# Editing a nanobody against a DUF5615 domain-containing protein

The target is a DUF5615 domain-containing protein.

Target sequence: MALAYYFDVHIPRAIKNGLLLKGIDVLTSQDDDTSLLSDFEILKRATEKNRVMVSFDDDLLSIAANLISKGDKFGGLIYAHPMRITIGKCVKDLELIALSLLPDEMKNQIIFLPLKSDV

Starting nanobody, numbered sequentially along the chain: QVQLVESGGGLVQAGGSLRLSCAASGLIESLQRMGWFRQAPGKEREFVAAIGRSGSTNYADSVKGRFTISRDNSKNTQYLQMNSLKPEDTAVYYCAAFERLSSLGGVSRFYWGQGTQVTVSS

Computed backbone of the complex, before any changes:
């Protein structure tokens, strides 16, 4: 099954729209009425929805890293620094991940964008 | 670090079959998944199929039931068996591989082969 994403409030709408045009399932905090939840609660919510969290937030990265170090489980995180990735690259990389990996392969994982490529 | 070499492309009549191969070489220990994308003239590159180290597979809806991906870990080679080929399967087929180095912030890479042409005539 292709991955489904959960976006925090900070991800630009253009990235969501680019993925939806490619048939990738994206739910945002705005769509889920979770814009006021803490970072930990949002990550837990994404996991409950069987979705991989996508975030530009360093605090979410820190929370995910702490969960991994404690052996606690979550549905996975894809992180990017917004100053180090373009909208187009972000859409392309998220599409590749969603089509290439299975949900079980993202559990308890962090992937950093941009992906490196030799071509 | 990783090189991918495709083979097995060619010309085939509609309804026919073809088997693509992709051999991986280099620092292959960290490859998580291998697979195939294809690009027809004037279209964007699209996903076809992927297979993980454990043998788990996923397919594009357009090829389900007709294409089968497999992996021989002893030869570091993946195969795409394409049956019941249609003219719309005509494309350059690219072998692809996803490398994950660490769950806590290692660099991840996506590797591409050079591509092999598949042409399905009516």
């Amino acid at each position: 099954m292709a991955l489904a994403y959960y976006f925090d409030v900070h991800i630009p709408r253009a990235i969501k729209n680019g993925l939806l045009l490619k048939g990738i399932d994206v739910l945002t905090s705005q769509d889920d009425d979770t814009s006021l939840l803490s970072d930990f609660e949002i990550l837990k919510r994404a996991t409950e929805k069987n979705r991989v969290m996508v975030s530009f937030d360093d605090d979410l990265l820190s929370i995910a890293a702490n969960l991994i170090s404690k052996g606690d489980k979550f549905g996975g995180l894809i992180y990017a620094h917004p100053m180090r990735i373009t909208i187009g690259k972000c859409v392309k990389d998220l599409e590749l991940i969603a089509l290439s990996l299975l949900p079980d392969e993202m559990k308890n994982q962090i992937i950093f964008l941009p992906l490196k490529s030799d071509v | 670090q990783v090189q991918l070499v495709e083979s097995g492309g060619g010309l085939v009549q509609a309804g026919g079959s073809l088997r693509l191969s992709c051999a991986a070489s280099g620092l292959i220990e960290s490859l998580q998944r291998m697979g195939w994308f294809r690009q027809a003239p004037g279209k964007e590159r699209e996903f076809v199929a992927a297979i993980g180290r454990s043998g788990s597979t996923n397919y594009a809806d357009s090829v389900k039931g007709r294409f089968t991906i497999s992996r021989d870990n002893s030869k570091n080679t993946q195969y795409l068996q394409m049956n019941s080929l249609k003219p719309e399967d005509t494309a350059v087929y690219y072998c692809a591989a996803f490398e994950r180095l660490s769950s806590l912030g290692g660099v991840s890479r996506f590797y591409w082969g050079q591509g092999t042409q598949v042409t399905v005539s009516s």

Nothing here was measured: the structures and outcomes alike come from computational prediction.

## Step 1: Phe110Val

What happens when Phe110Val shrinks an aromatic side chain in the binder's CDR3?

Prediction: Computed binding goes up, and this becomes the working design. Valine keeps the contact with target Leu96 and the backbone hydrogen bond to target Lys116, and also reaches target Leu115. Binder Phe98 now settles against target Leu96 and Ser100, so the smaller residue may let its neighbor fit better. The gain comes even though binder Glu44 approaches the like-charged target Glu95.

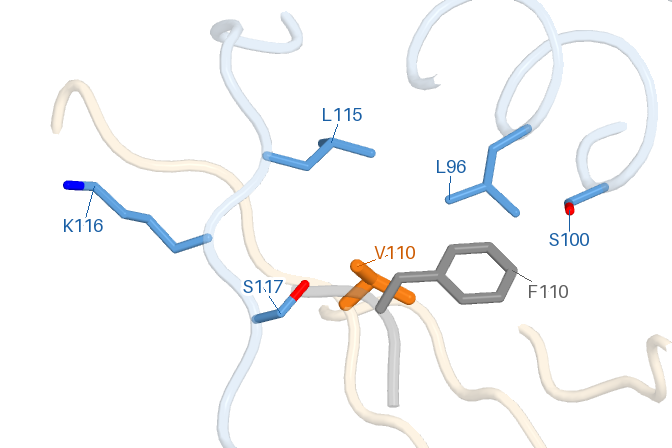
Phe110Val, with the old side chain gray, the new one orange, and target Leu96, Ser100, Leu115 and Lys116 blue. Only one of the repeated predictions is pictured each time, with dashes for its possible hydrogen bonds; some don't hold up in repeat predictions, and the text doesn't count them.

## Step 2: Phe98Ser and Leu101Ile

How does the binder respond to Phe98Ser and Leu101Ile together in CDR3?

Prediction: The modelled interface deteriorates sharply, and both edits are dropped. Phe98 lay against target Leu96 and Ser100, and binder Leu101 against target Ile111, but the variant cannot be placed reliably. Trading a large hydrophobic ring for a small polar group is a plausible cause, though this step does not separate the edits.

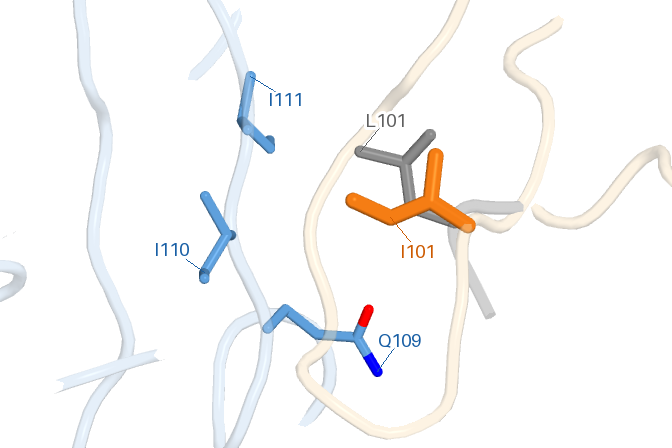
Leu101Ile beside target Gln109, Ile110 and Ile111, with the variant laid onto the earlier pose.

## Step 3: Phe98Ile and Gly106Met

What follows from pairing Phe98Ile with Gly106Met in CDR3?

Prediction: The pair is disfavored by the calculation and set aside. Isoleucine still meets target Leu96 but loses target Ser100. Methionine rests on target Phe112, which glycine only grazed, and binder Glu44 no longer sits close to target Glu95. Either the missing ring or the loss of a flexible glycine could outweigh these apparent gains.

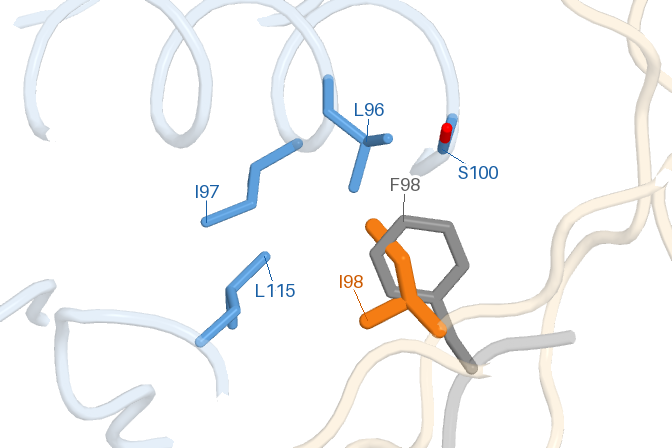
Phe98Ile with target Leu96, Ile97, Ser100 and Leu115.

## Step 4: Arg100Tyr

Arg100Tyr exchanges a CDR3 charge for an aromatic ring. Which way does computed binding move?

Prediction: It goes up, and the edit joins the working design. Arginine had no stable partner on the target, whereas tyrosine lies against target Leu101, Gln109 and Ile111. A ring probably suits this largely nonpolar patch better than a flexible cation. Binder Leu101 gives up target Ile111, while binder Ala50 gains contact with target Ser100 and binder Ser56 hydrogen-bonds to target Glu105.

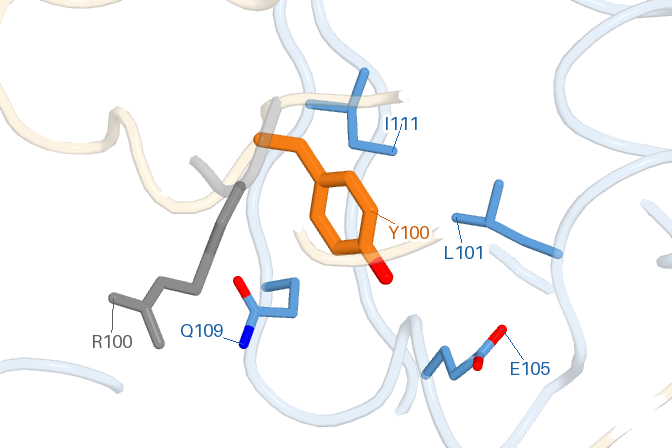
Arg100Tyr among target Leu101, Glu105, Gln109 and Ile111, with the old binder laid onto the new pose.

## Step 5: Gly52Val

What does adding a branched side chain to CDR2 with Gly52Val do?

Prediction: The edit is predicted to be severely damaging, so glycine stays. Gly52 only brushes target Glu105, yet with valine no dependable binding arrangement emerges. The position may lack room for a side chain, or the loop may need a backbone shape that valine adopts poorly.

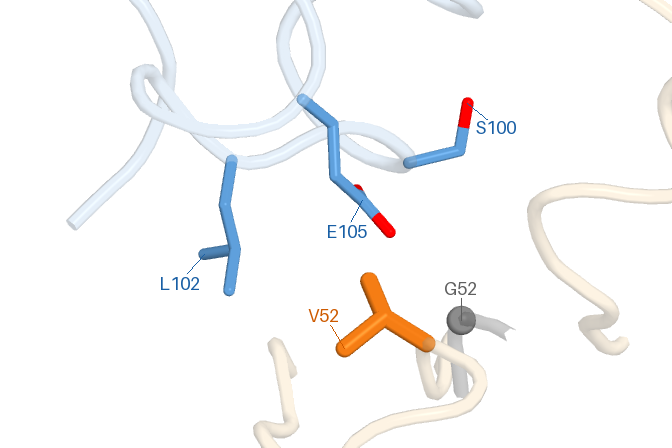
Gly52Val near target Ser100, Leu102 and Glu105.

## Step 6: Ser103Val

How does Ser103Val, which makes CDR3 more hydrophobic, fare?

Prediction: Computed binding goes down, and serine is retained. Neither residue makes lasting contact with the target, so the contacts do not explain the result.

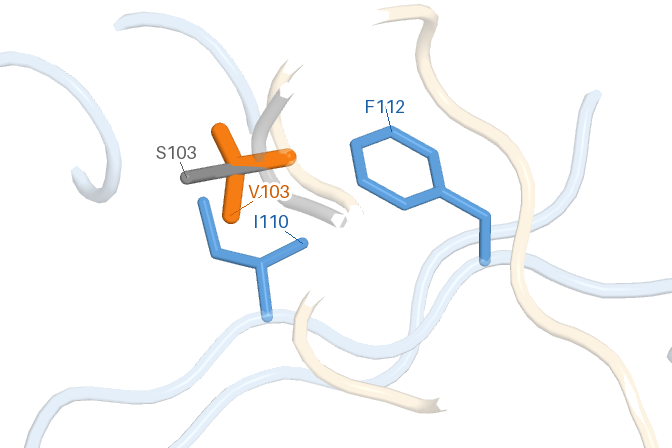
Ser103Val with target Ile110 and Phe112.

## Step 7: Arg109Tyr

What is the effect of replacing another CDR3 arginine through Arg109Tyr?

Prediction: The calculation disfavors it, leaving the working design unchanged. Both side chains lean on target Lys116, but binder Ala50 loses touch with target Ser100. Removing a positive charge beside a lysine might look helpful, and the local contacts give no clear reason for the decline.

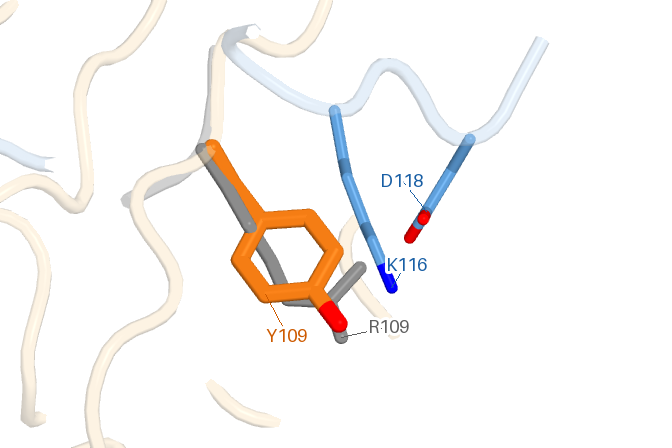
Arg109Tyr beside target Lys116 and Asp118.

## Step 8: Tyr100Trp

What comes of enlarging a CDR3 ring with Tyr100Trp?

Prediction: The modelled interface deteriorates, and tyrosine stays. Tryptophan keeps target Leu101 and Ile111 but swaps target Gln109 for Leu115, and binder Ala50 comes away from target Ser100. Tyrosine's size and polar tip may better match a hydrophobic patch bordered by glutamine.

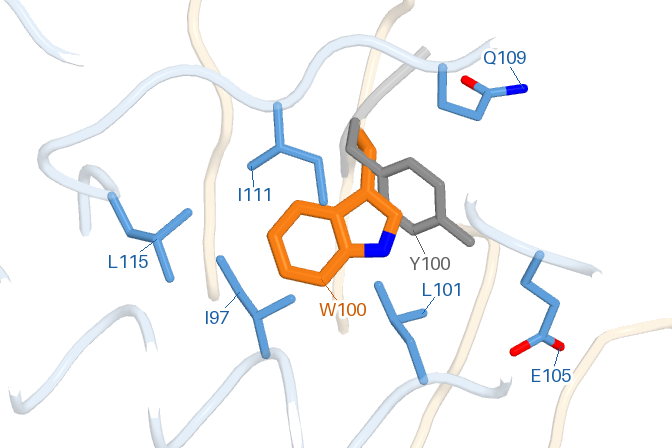
Tyr100Trp among target Leu101, Gln109, Ile111 and Leu115.

## Step 9: Ser103Val and Arg109Tyr

How do the CDR3 edits Ser103Val and Arg109Tyr behave in combination?

Prediction: Computed binding goes down steeply, and the pair is discarded. Val103 now skims target Ile110 and Phe112, Tyr109 holds arginine's contact with target Lys116, and binder Leu101 gains target Gln109. The added contacts do not account for the drop, although it agrees with each edit being disfavored alone.

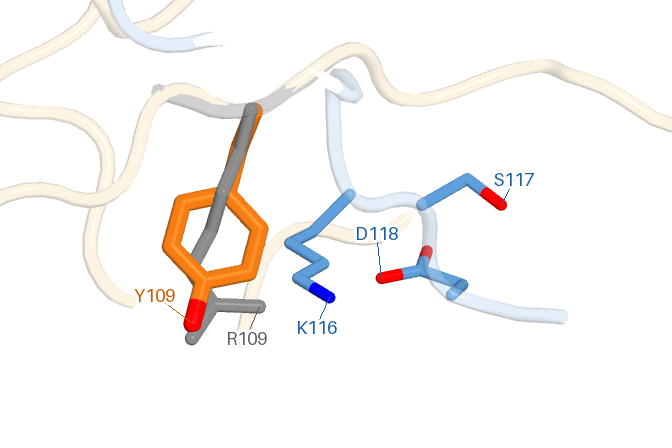
Arg109Tyr with target Lys116, Ser117 and Asp118.

## Step 10: Gln32Asn and Arg109Tyr

What if Arg109Tyr is accompanied by Gln32Asn, which shortens an amide side chain in CDR1?

Prediction: The pair is predicted to be advantageous, and both edits enter the working design. Binder position 32 has no persistent target contact before or after, and tyrosine again replaces arginine against target Lys116. Since Arg109Tyr alone was disfavored in the same background, Gln32Asn appears to make the difference, perhaps through loop shape. The contacts show no mechanism, and Gln32Asn by itself is untested.

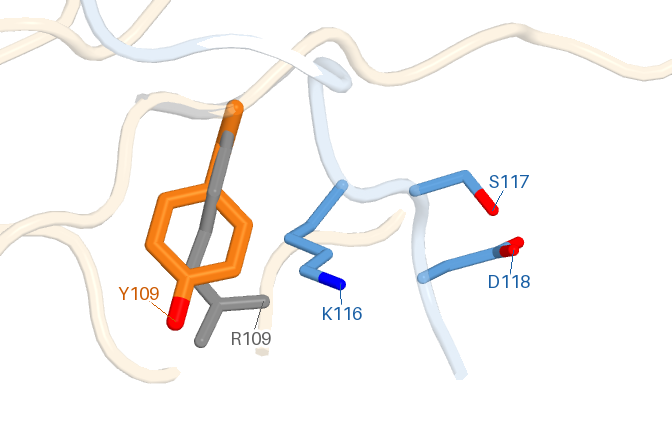
Arg109Tyr alongside target Lys116, Ser117 and Asp118.

## Step 11: Gly106Trp

What results when Gly106Trp puts a bulky ring into CDR3?

Prediction: This edit is disfavored by the calculation and is not kept. Tryptophan presses against target Phe112, which glycine hardly reached. As may also be true of the earlier methionine, the extra contact could be worth less than glycine's backbone freedom.

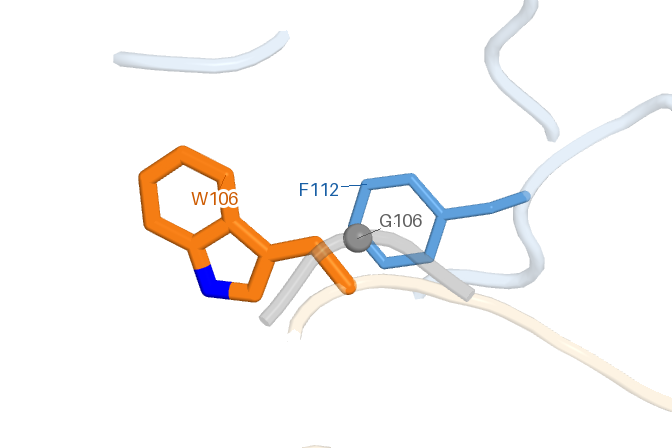
Gly106Trp next to target Phe112.

## Step 12: Phe98Leu

Phe98Leu keeps this CDR3 position hydrophobic but makes it aliphatic. How does the interface respond?

Prediction: The modelled interface deteriorates greatly, so Phe98 remains. Leucine touches target Leu96 and Leu115 but lets go of target Ser100, as does binder Ala50. This single edit isolates position 98 and suggests that the flat ring matters beyond hydrophobicity alone, consistent with the serine and isoleucine variants.

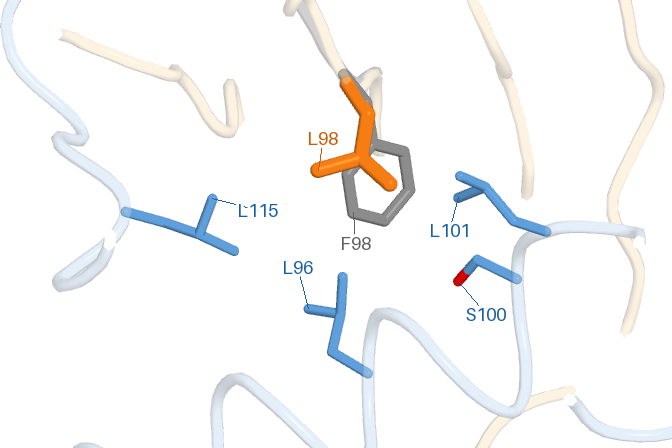
Phe98Leu among target Leu96, Ser100, Leu101 and Leu115.

## Step 13: Ser108Trp

What happens when Ser108Trp replaces a small CDR3 hydroxyl with an indole?

Prediction: Computed binding goes far down, and the edit is rejected. Serine nestles against target Phe112, hydrogen-bonds to its backbone, and pairs its own backbone with that of target Lys116. Tryptophan exchanges all this for contact with target Ile111. Binder Ala50, Ser56 and Tyr100 also lose target Ser100, Glu105 and Leu101, respectively, suggesting that the bulk shifts the wider interface.

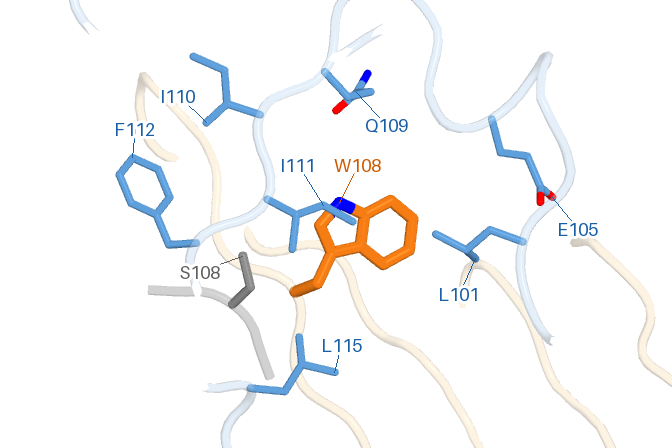
Ser108Trp with target Leu101, Glu105, Ile111 and Phe112.

## Step 14: Tyr111Phe

What does removing a CDR3 hydroxyl through Tyr111Phe do?

Prediction: The edit is predicted to be tolerated, with no clear gain, so the working design keeps tyrosine. Either ring rests against target Asp118, which implies that the hydroxyl contributes little.

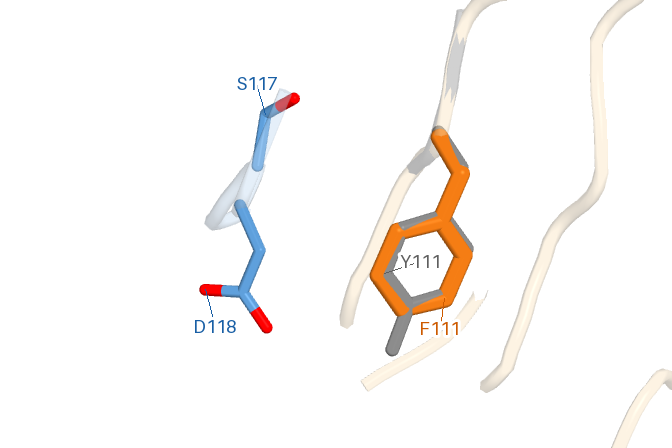
Tyr111Phe beside target Ser117 and Asp118.

## Step 15: Arg33Ser

How does the binder fare when Arg33Ser removes a long, charged side chain from CDR1?

Prediction: Computed binding holds about level, and arginine is kept. Serine preserves the hydrogen bond to the target Ser100 backbone and the contact with target Leu101, but loses the salt bridge to target Glu105. CDR2 may compensate: the backbone of binder Arg53 hydrogen-bonds to target Glu105, and binder Ser54 bonds to target Asp104. Binder Ser56 leaves target Glu105 and replaces binder Asn58 against target Leu102.

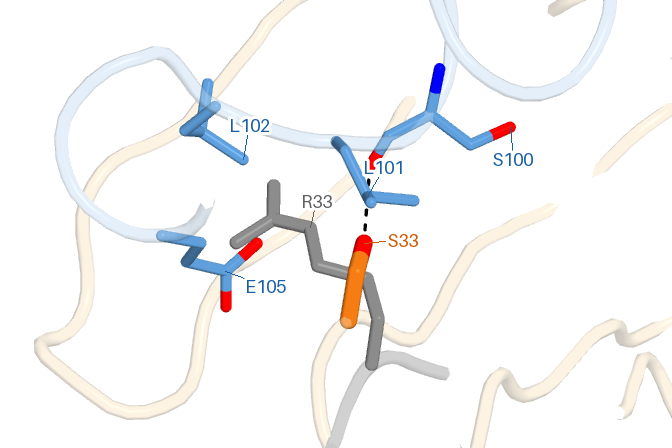
Arg33Ser with target Ser100, Leu101, Leu102 and Glu105.

## The final design

The best design carries Gln32Asn, Arg100Tyr, Arg109Tyr and Phe110Val. The calculation strongly favors it over the starting nanobody and models its interface with confidence.

Final sequence: QVQLVESGGGLVQAGGSLRLSCAASGLIESLNRMGWFRQAPGKEREFVAAIGRSGSTNYADSVKGRFTISRDNSKNTQYLQMNSLKPEDTAVYYCAAFEYLSSLGGVSYVYWGQGTQVTVSS

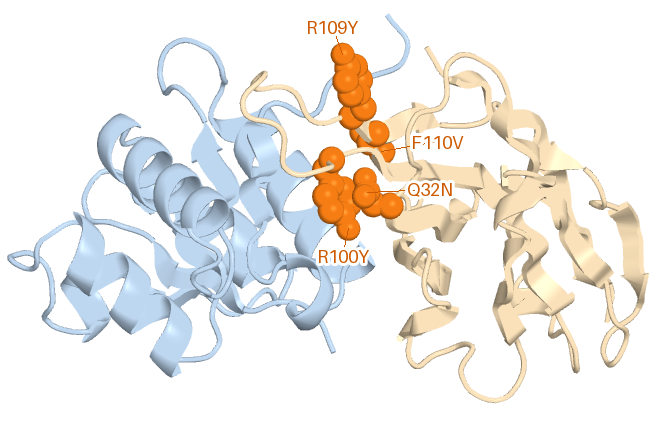
The final complex, with the target pale blue, the binder pale orange, and side chains that differ from the start as orange spheres.

## What this target wants from a binder

The predictions favor closely fitted hydrophobic cover for the target helix bearing Leu96, Leu99 and Ser100. Binder Phe37, Phe47, Ala50, Phe98, Val110 and Trp112 supply it, with phenylalanine preferred at 98 and compact valine at 110. At binder position 100, tyrosine suits target Leu101, Gln109 and Ile111 better than arginine or tryptophan.

They also favor hydrogen bonds to the target backbone, made by binder Arg33, Asn58, Ser108 and Val110. The binder's Arg33 salt bridge and Tyr111 hydroxyl appear dispensable, while its Tyr109 is favored only alongside Asn32.

The predicted changes to avoid in the binder are losing the Phe98 ring, adding bulk at Gly52, Gly106 or Ser108, and placing valine at 103. Extra contact from a larger side chain does not reliably raise computed binding.